Interviewer: How does a small helical protein grip a patch where exposed hydrophobic side chains sit beside positively charged arginines? That is the problem posed by this class I SAM-dependent methyltransferase from Clostridium, and our candidate is a 63-residue minibinder.

The target sequence is: MRKEIFINLEKEVFRGNILDIGLDNYGIVYNIYKQYHDNINVEYISGKEEKESLKEGFYDSCILFFSFSSIWLRINKRKFIRDIYRYLSKDGLLYIWDIDKGYTKIFNATVKIVIPEGKLRQIKLRDLNILKDTSKVNTIRMLEEHFSIIDTKSSDGIYYIKAKKKALEKKNTGDKIREKEIEEKNENSVNSA

The starting binder is: RRREALLDELERLMRDYREFMREYRRDARDGDSELDRDLLDDDLRAVRDILDRYRREYAEAAR

Predicted starting complex, target first:
């Protein structure tokens, strides 16, 4: 039987100018705000028809609703994250919902989304490519260069991340001390028997 | 049976591997930093390790 997963967007309140980046079939956040929030500026980008009109530093919230996992290579994920960093205003927020799967795994489920007035939208999500890693852990590692993680959740093979744009720091690429500490802890894997 | 299931998985993997290599080759031309090359190398290594594992499992099941 196909797995059913619920995401509740009914009470999510995104602040300021909103950028919703998605595939053509997924404008859920854009549609919620156009329908229920007349005084909120929300813009939607499809991956196929990107416009060069996006303003740097303009958006206060950027939403990736099942769109980040469409990017396969880490180099392209890094470029995408850097683009989002430039579009976000000072202290801007990034919200990600996506499939939490590693290499050798698949995902196939129906996701039901609770929107305002108790209404439901539903999407079918399939990722049968075992050569892709869309995991929360890898995504957080890719984000940490430019974003601080504020909140994260995971359930039923889906993750959520709320992250805040970091202030400009020119030394993010040289954080060698933290990597060394992590490697030392990983060598103590006897505990995980 | 188990060998037939592995063959089906291998065929799907080879299709996905071709797509990966197409994207990899395009992006390898654009990579211009040591970090960019490290990221490309990490992705390629992970994909090839998975493919090699499935090839070995198929060979064992074929005996």
């Amino acid at each position: 039987m196909r797995k059913e997963i619920f995401i509740n967007l009914e009470k999510e309140v995104f602040r300021g100018n909103i950028l919703d980046i998605g595939l053509d079939n997924y404008g859920i956040v854009y549609n919620i705000y156009k329908q229920y929030h007349d005084n909120i500026n929300v813009e939607y980008i499809s991956g196929k028809e990107e416009k060069e009109s996006l303003k740097e530093g303009f958006y206060d919230s950027c939403i990736l609703f099942f769109s980040f996992s469409s990017i396969w290579l880490r180099i392209n994920k890094r470029k995408f994250i850097r683009d989002i960093y430039r579009y976000l205003s000072k202290d801007g927020l990034l919200y990600i919902w996506d499939i939490d799967k590693g290499y050798t795994k698949i995902f196939n489920a129906t996701v039901k989304i609770v929107i305002p007035e108790g209404k439901l939208r539903q999407i079918k999500l399939r990722d049968l490519n075992i050569l892709k890693d869309t995991s929360k852990v890898n995504t957080i590692r890719m984000l940490e260069e430019h974003f601080s993680i504020i909140d994260t959740k995971s359930s039923d093979g889906i993750y959520y991340i709320k992250a805040k744009k970091k202030a400009l720091e020119k030394k993010n690429t040289g954080d060698k001390i933290r990597e060394k500490e992590i490697e030392e802890k990983n060598e103590n894997s006897v505990n995980s028997a | 049976r188990r060998r037939e299931a592995l063959l089906d998985e291998l065929e799907r993997l080879m299709r996905d591997y071709r797509e990966f290599m197409r994207e990899y080759r395009r992006d390898a031309r654009d990579g211009d930093s040591e970090l960019d090359r490290d990221l490309l190398d990490d992705d390629l290594r992970a994909v090839r390790d998975i493919l090699d594992r499935y090839r070995r499992e198929y060979a064992e099941a074929a005996r």

Designer: The structures and effects we discuss are plausible predictions from a structural model, and none has been measured. The binder's first helix faces target Trp72, Leu73, Ile75, Asn76, Ile130 and Leu131. Its second runs past target Arg78, Ile75, Arg74, Tyr103 and Thr104, and also reaches Ile130 and Leu131. Each substitution is made in the binder and compared with the baseline, the best design so far.

Interviewer: What happens with Phe20→Tyr + Arg26→Tyr, both in the first helix?

Designer: The pair ranks far worse. Phe20 rests against target Trp72 and Leu73, while Arg26 only grazes target Asn76, and the variant has no reliable placement. A hydroxyl may be unwelcome on that hydrophobic surface, but either substitution could be responsible.

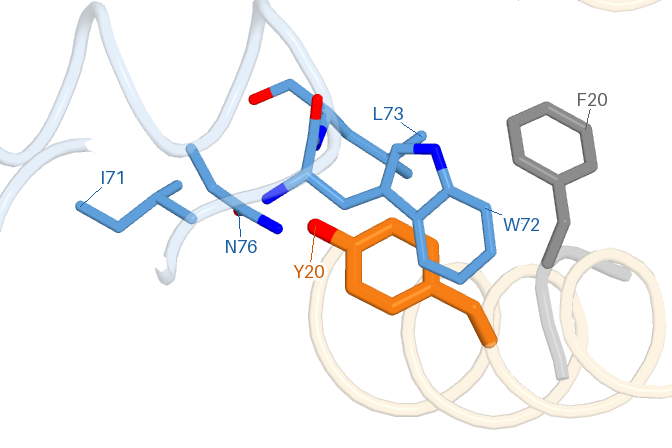
Phe20→Tyr overlaid on the baseline pose near target Trp72 and Leu73, with the old side chain gray, the new one orange and target residues blue. Each close-up shows one of several predicted models, with close polar atoms joined by dashes; the text follows the consensus of the predictions, so the two can differ.

Interviewer: And Tyr54→Glu, in the second helix?

Designer: Predicted affinity is essentially unchanged, so the baseline stays. Glutamate touches target Ile130 as tyrosine does, although binder Ile50 loses contact with target Thr104. The aromatic ring seems dispensable here.

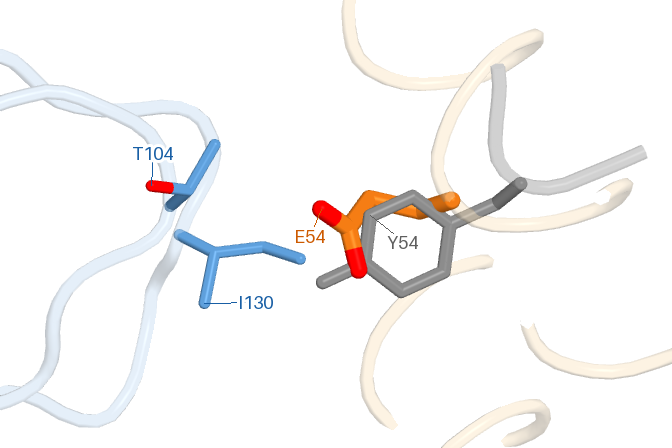
Tyr54→Glu beside target Thr104 and Ile130.

Interviewer: How does Tyr17→Leu + Leu39→Tyr fare?

Designer: Predicted affinity falls sharply. Leu17 settles against target Leu131, which tyrosine hardly reaches, and Tyr39 adds target Ile75 to leucine's contacts with Arg74 and Arg78. Binder Asp16 gains a hydrogen bond to the backbone of target Ile130. However, binder Val47 and Ile50 lose target Leu131 and Thr104 respectively. New contacts need not make a better interface.

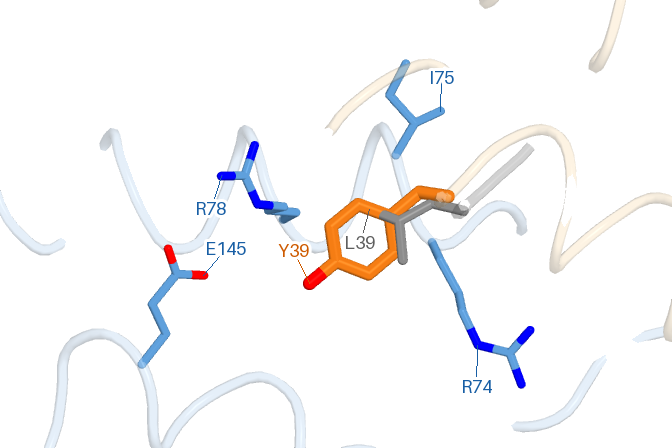
Leu39→Tyr among target Arg74, Ile75, Arg78 and Glu145.

Interviewer: What about Glu23→Arg + Leu39→Asp?

Designer: These are predicted to destabilize the complex greatly. In the baseline, Glu23 lies against target Leu73, and Leu39 against target Arg74 and Arg78. The variant's binding arrangement is uncertain. Adding positive charge near an arginine-bearing patch could hurt, as could losing leucine's nonpolar surface.

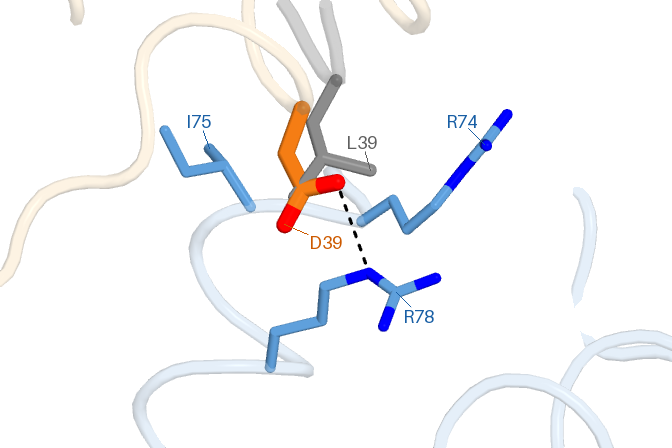
Leu39→Asp with target Arg74, Ile75 and Arg78.

Interviewer: Suppose we take Asp43→Lys by itself.

Designer: It ranks much worse. Asp43, in the second helix, touches target Leu73, forms a salt bridge with target Arg74 and hydrogen-bonds to that arginine's backbone. With lysine, no dependable pose emerges. The likely reason is that a positive side chain repels the arginine and cannot accept the backbone's hydrogen bond.

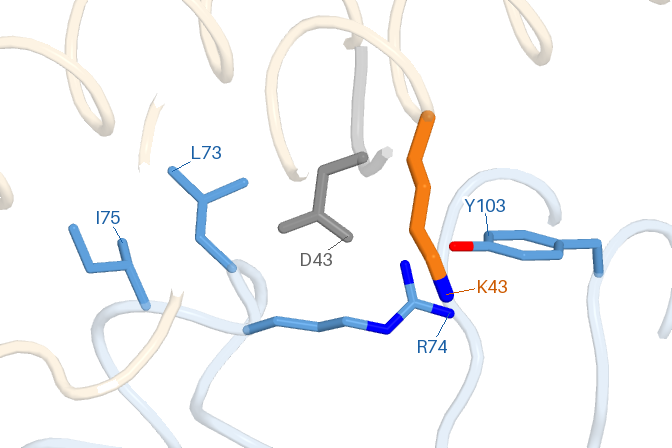
Asp43→Lys superimposed on the baseline pose near target Leu73, Arg74 and Tyr103.

Interviewer: What does Asp43→Tyr + Ile50→Tyr do?

Designer: Predicted affinity decreases steeply, and the model cannot place the binder with confidence. Tyr43 lacks the charge that pairs with target Arg74, while Tyr50 puts a large ring where isoleucine fits against target Tyr103, Thr104 and Leu131. Lost charge, crowding or both could account for it.

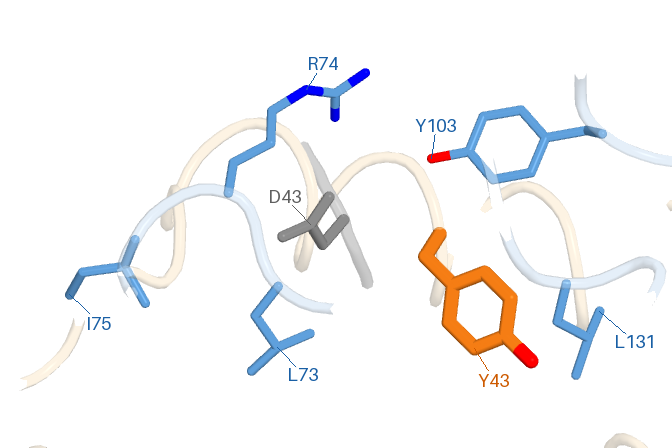
Asp43→Tyr overlaid on the baseline pose beside target Leu73, Arg74 and Tyr103.

Interviewer: And Ile50→Gly?

Designer: That is expected to reduce affinity severely, and it leaves the pose unresolved. Glycine has no side chain to cover target Tyr103, Thr104 and Leu131, and it also favors a helix less than isoleucine does. Either packing or helix stability may suffer.

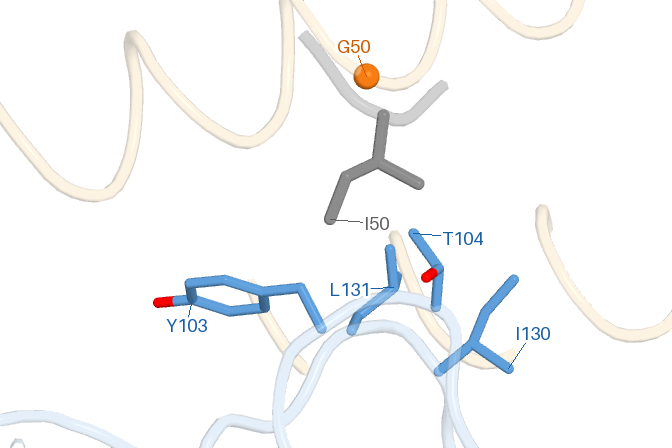
Ile50→Gly superimposed on the baseline pose near target Tyr103, Thr104 and Leu131.

Interviewer: What comes of Glu23→Gln, in the first helix?

Designer: Predicted affinity rises, and this variant becomes the baseline. Both side chains lie against target Leu73, and binder Asp43 loses its contact with that leucine, so the contacts do not explain the gain. A neutral amide of similar size may be easier to shield from water beside a hydrophobic residue.

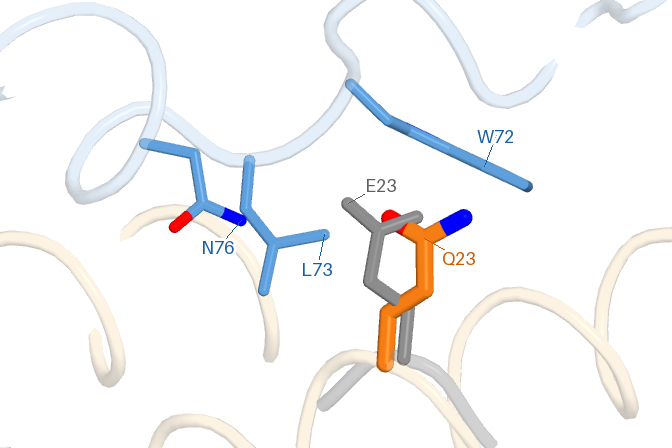
Glu23→Gln alongside target Trp72, Leu73 and Asn76.

Interviewer: With Gln23 in place, how does Leu39→Glu compare?

Designer: It ranks far worse, with no convincing pose. Leu39 lies along target Arg74 and Arg78, so an acid might look like a natural partner. But arginine also has a hydrocarbon stem, and leucine probably serves by covering it. Glutamate's charge evidently does not compensate.

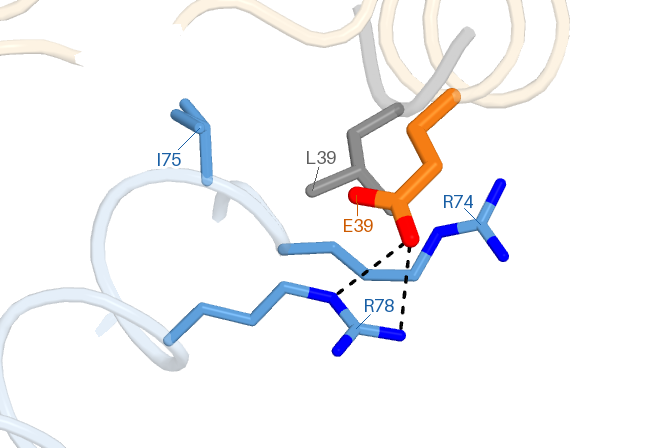
Leu39→Glu next to target Arg74, Ile75 and Arg78.

Interviewer: What is the prediction for Phe20→Tyr + Tyr24→Phe?

Designer: A large decrease in predicted affinity. Tyr20 keeps phenylalanine's contacts with target Trp72 and Leu73, and position 24 merely brushes Leu73 with either ring. Nearby, binder Gln23 loses target Leu73 and binder Asp27 loses target Ile75. Both pairs containing Tyr20 fare badly, which casts suspicion on its hydroxyl without isolating it.

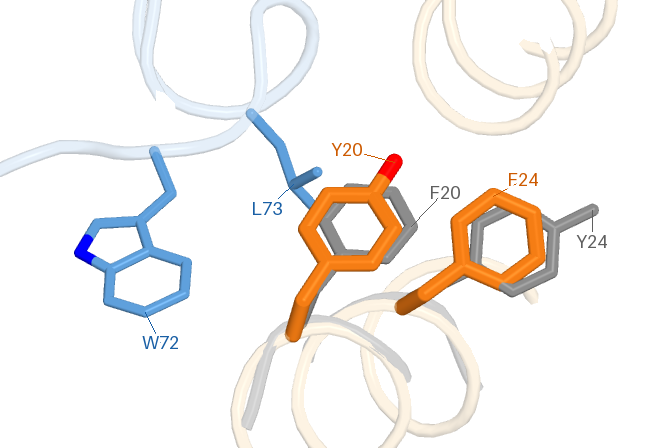
Phe20→Tyr + Tyr24→Phe beside target Trp72 and Leu73.

Interviewer: How about Phe20→Trp + Leu40→Val?

Designer: Together they are predicted to destabilize the complex substantially. Trp20 still meets target Trp72 and Leu73, but the shorter Val40 cannot hold leucine's contact with target Ile75. The binder shifts, and the losses include the salt bridge from binder Asp42 to target Arg74. Enlarging one side chain while shortening another may upset how the helices sit.

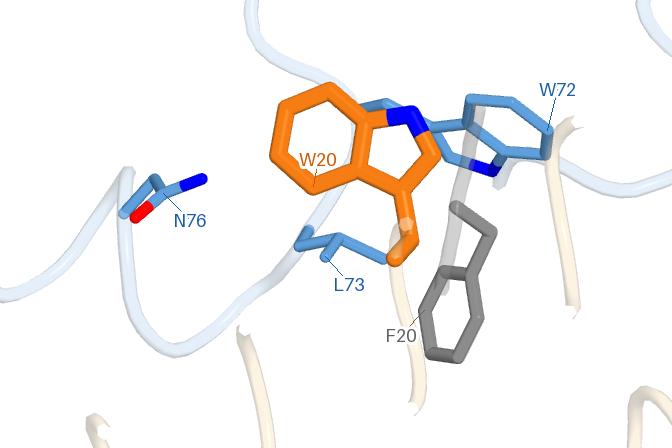
Phe20→Trp near target Trp72, Leu73 and Asn76.

Interviewer: Where does Glu19→Gln + Asp36→Ser land?

Designer: It ranks worse. Gln19 stays against target Trp72, whereas Ser36 scarcely reaches target Ile75, which aspartate contacts. Binder Asp43 regains target Leu73, but binder Asp16 loses target Asn129. Removing an acid near target Arg78 may contribute, though the two substitutions cannot be separated.

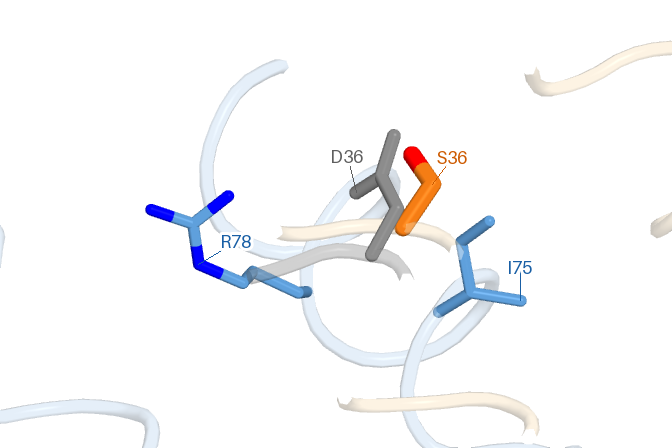
Asp36→Ser with target Ile75 and Arg78.

Interviewer: And Leu13→Ile + Glu19→Arg?

Designer: Predicted affinity falls a long way, and the binder has no well-defined position. Leu13 normally nestles against target Ile130 and Leu131, and Glu19 against target Trp72. Isoleucine branches closer to the backbone and may fit poorly, while arginine reverses a charge. Either could be the cause.

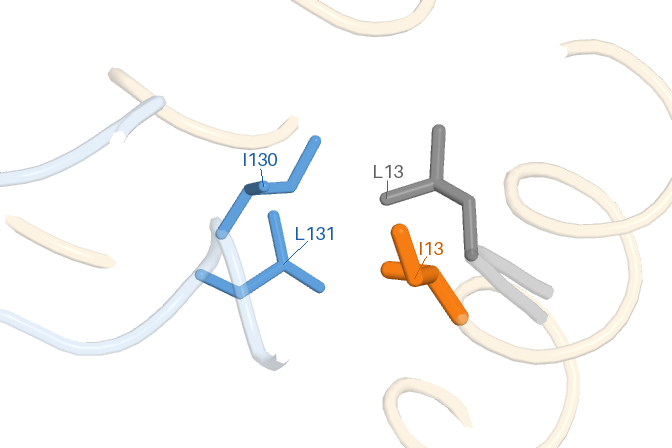
Leu13→Ile overlaid on the baseline pose by target Ile130 and Leu131.

Interviewer: What follows from Phe20→Ile + Val47→Leu?

Designer: The variant ranks much worse and yields no trustworthy pose. It replaces the flat ring against target Trp72 and Leu73, and enlarges the side chain against target Leu131. Both positions stay hydrophobic, which suggests that shape matters at one or both.

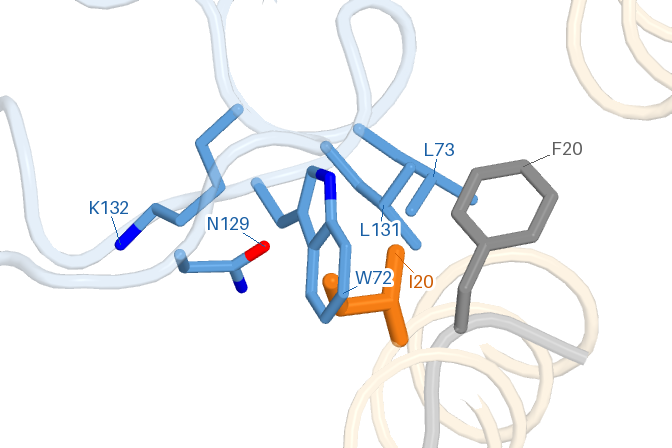
Phe20→Ile superimposed on the baseline pose near target Trp72, Leu73 and Leu131.

Interviewer: What about Gly31→Val + Tyr54→Glu?

Designer: This pair is expected to enhance affinity, and both substitutions join the baseline. Position 31, in the loop between the helices, only skims target Ile75 before and after. Glu54 keeps tyrosine's contact with target Ile130, and binder Asp43 recovers target Leu73. These small differences leave the gain unexplained. Valine might stiffen the loop, but Glu54's neutral result alone predates Gln23, so the credit stays with the pair.

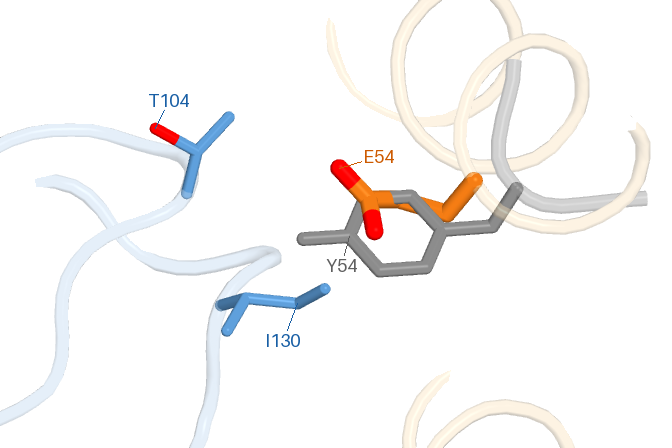
Tyr54→Glu near target Thr104 and Ile130.

Interviewer: How does Leu13→Ser + Asp43→Ala do on that baseline?

Designer: Predicted affinity decreases drastically, and no firm pose remains. Serine offers little hydrophobic surface to target Ile130 and Leu131, and alanine can make neither aspartate's salt bridge nor its hydrogen bond with target Arg74. Both losses could plausibly matter.

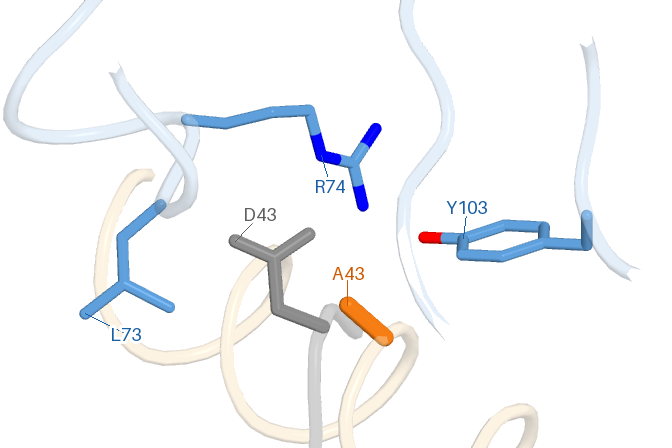
Asp43→Ala overlaid on the baseline pose beside target Leu73, Arg74 and Tyr103.

Interviewer: And Asp16→Ile + Val47→Ala?

Designer: They are expected to reduce affinity. Ile16 adds target Trp72 and Leu131 to aspartate's contact with Asn129, and binder Tyr17 also gains Leu131. But Ala47 all but loses valine's contact with Leu131, while binder Gln23 and Leu39 lose target Trp72 and Ile75 respectively. The new packing apparently fails to make up for the old.

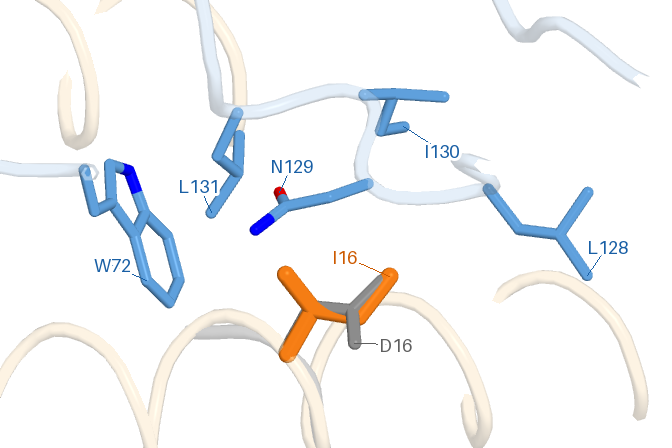
Asp16→Ile near target Trp72, Asn129 and Leu131, with the old binder laid onto the new pose.

Interviewer: Which design comes out best overall?

Designer: The one carrying Glu23→Gln + Gly31→Val + Tyr54→Glu. It ranks better than the start, and its interface is predicted with confidence.

Its sequence is: RRREALLDELERLMRDYREFMRQYRRDARDVDSELDRDLLDDDLRAVRDILDRERREYAEAAR

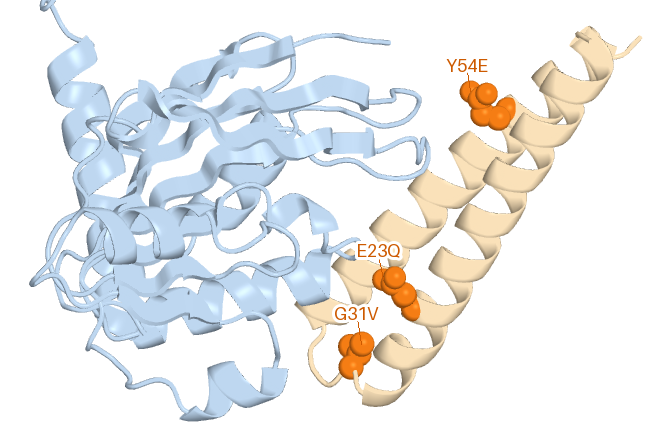
The whole final complex, with the target pale blue, the binder pale orange and side chains that differ from the start as orange spheres.

Interviewer: So what does this target want from a binder?

Designer: The predictions favor well-fitted hydrophobic side chains: Leu13 and Val47 at target Leu131, Phe20 at target Trp72 and Leu73, Leu39 and Leu40 at target Ile75, and Ile50 at target Tyr103 and Leu131. They also favor precisely placed acids. Asp43 engages both the side chain and the backbone of target Arg74, Asp42 and Asp36 pair with target Arg74 and Arg78 respectively, and Asp27 hydrogen-bonds to target Asn76. Neutral glutamine is preferred to glutamate at position 23, and Val31 with Glu54 is favored as a pair.

The clearest things to avoid are a positive charge at 43, an acid at 39 and glycine at 50. Reshaping positions 13, 20, 40 or 47 also looks risky, although that evidence comes only from paired substitutions.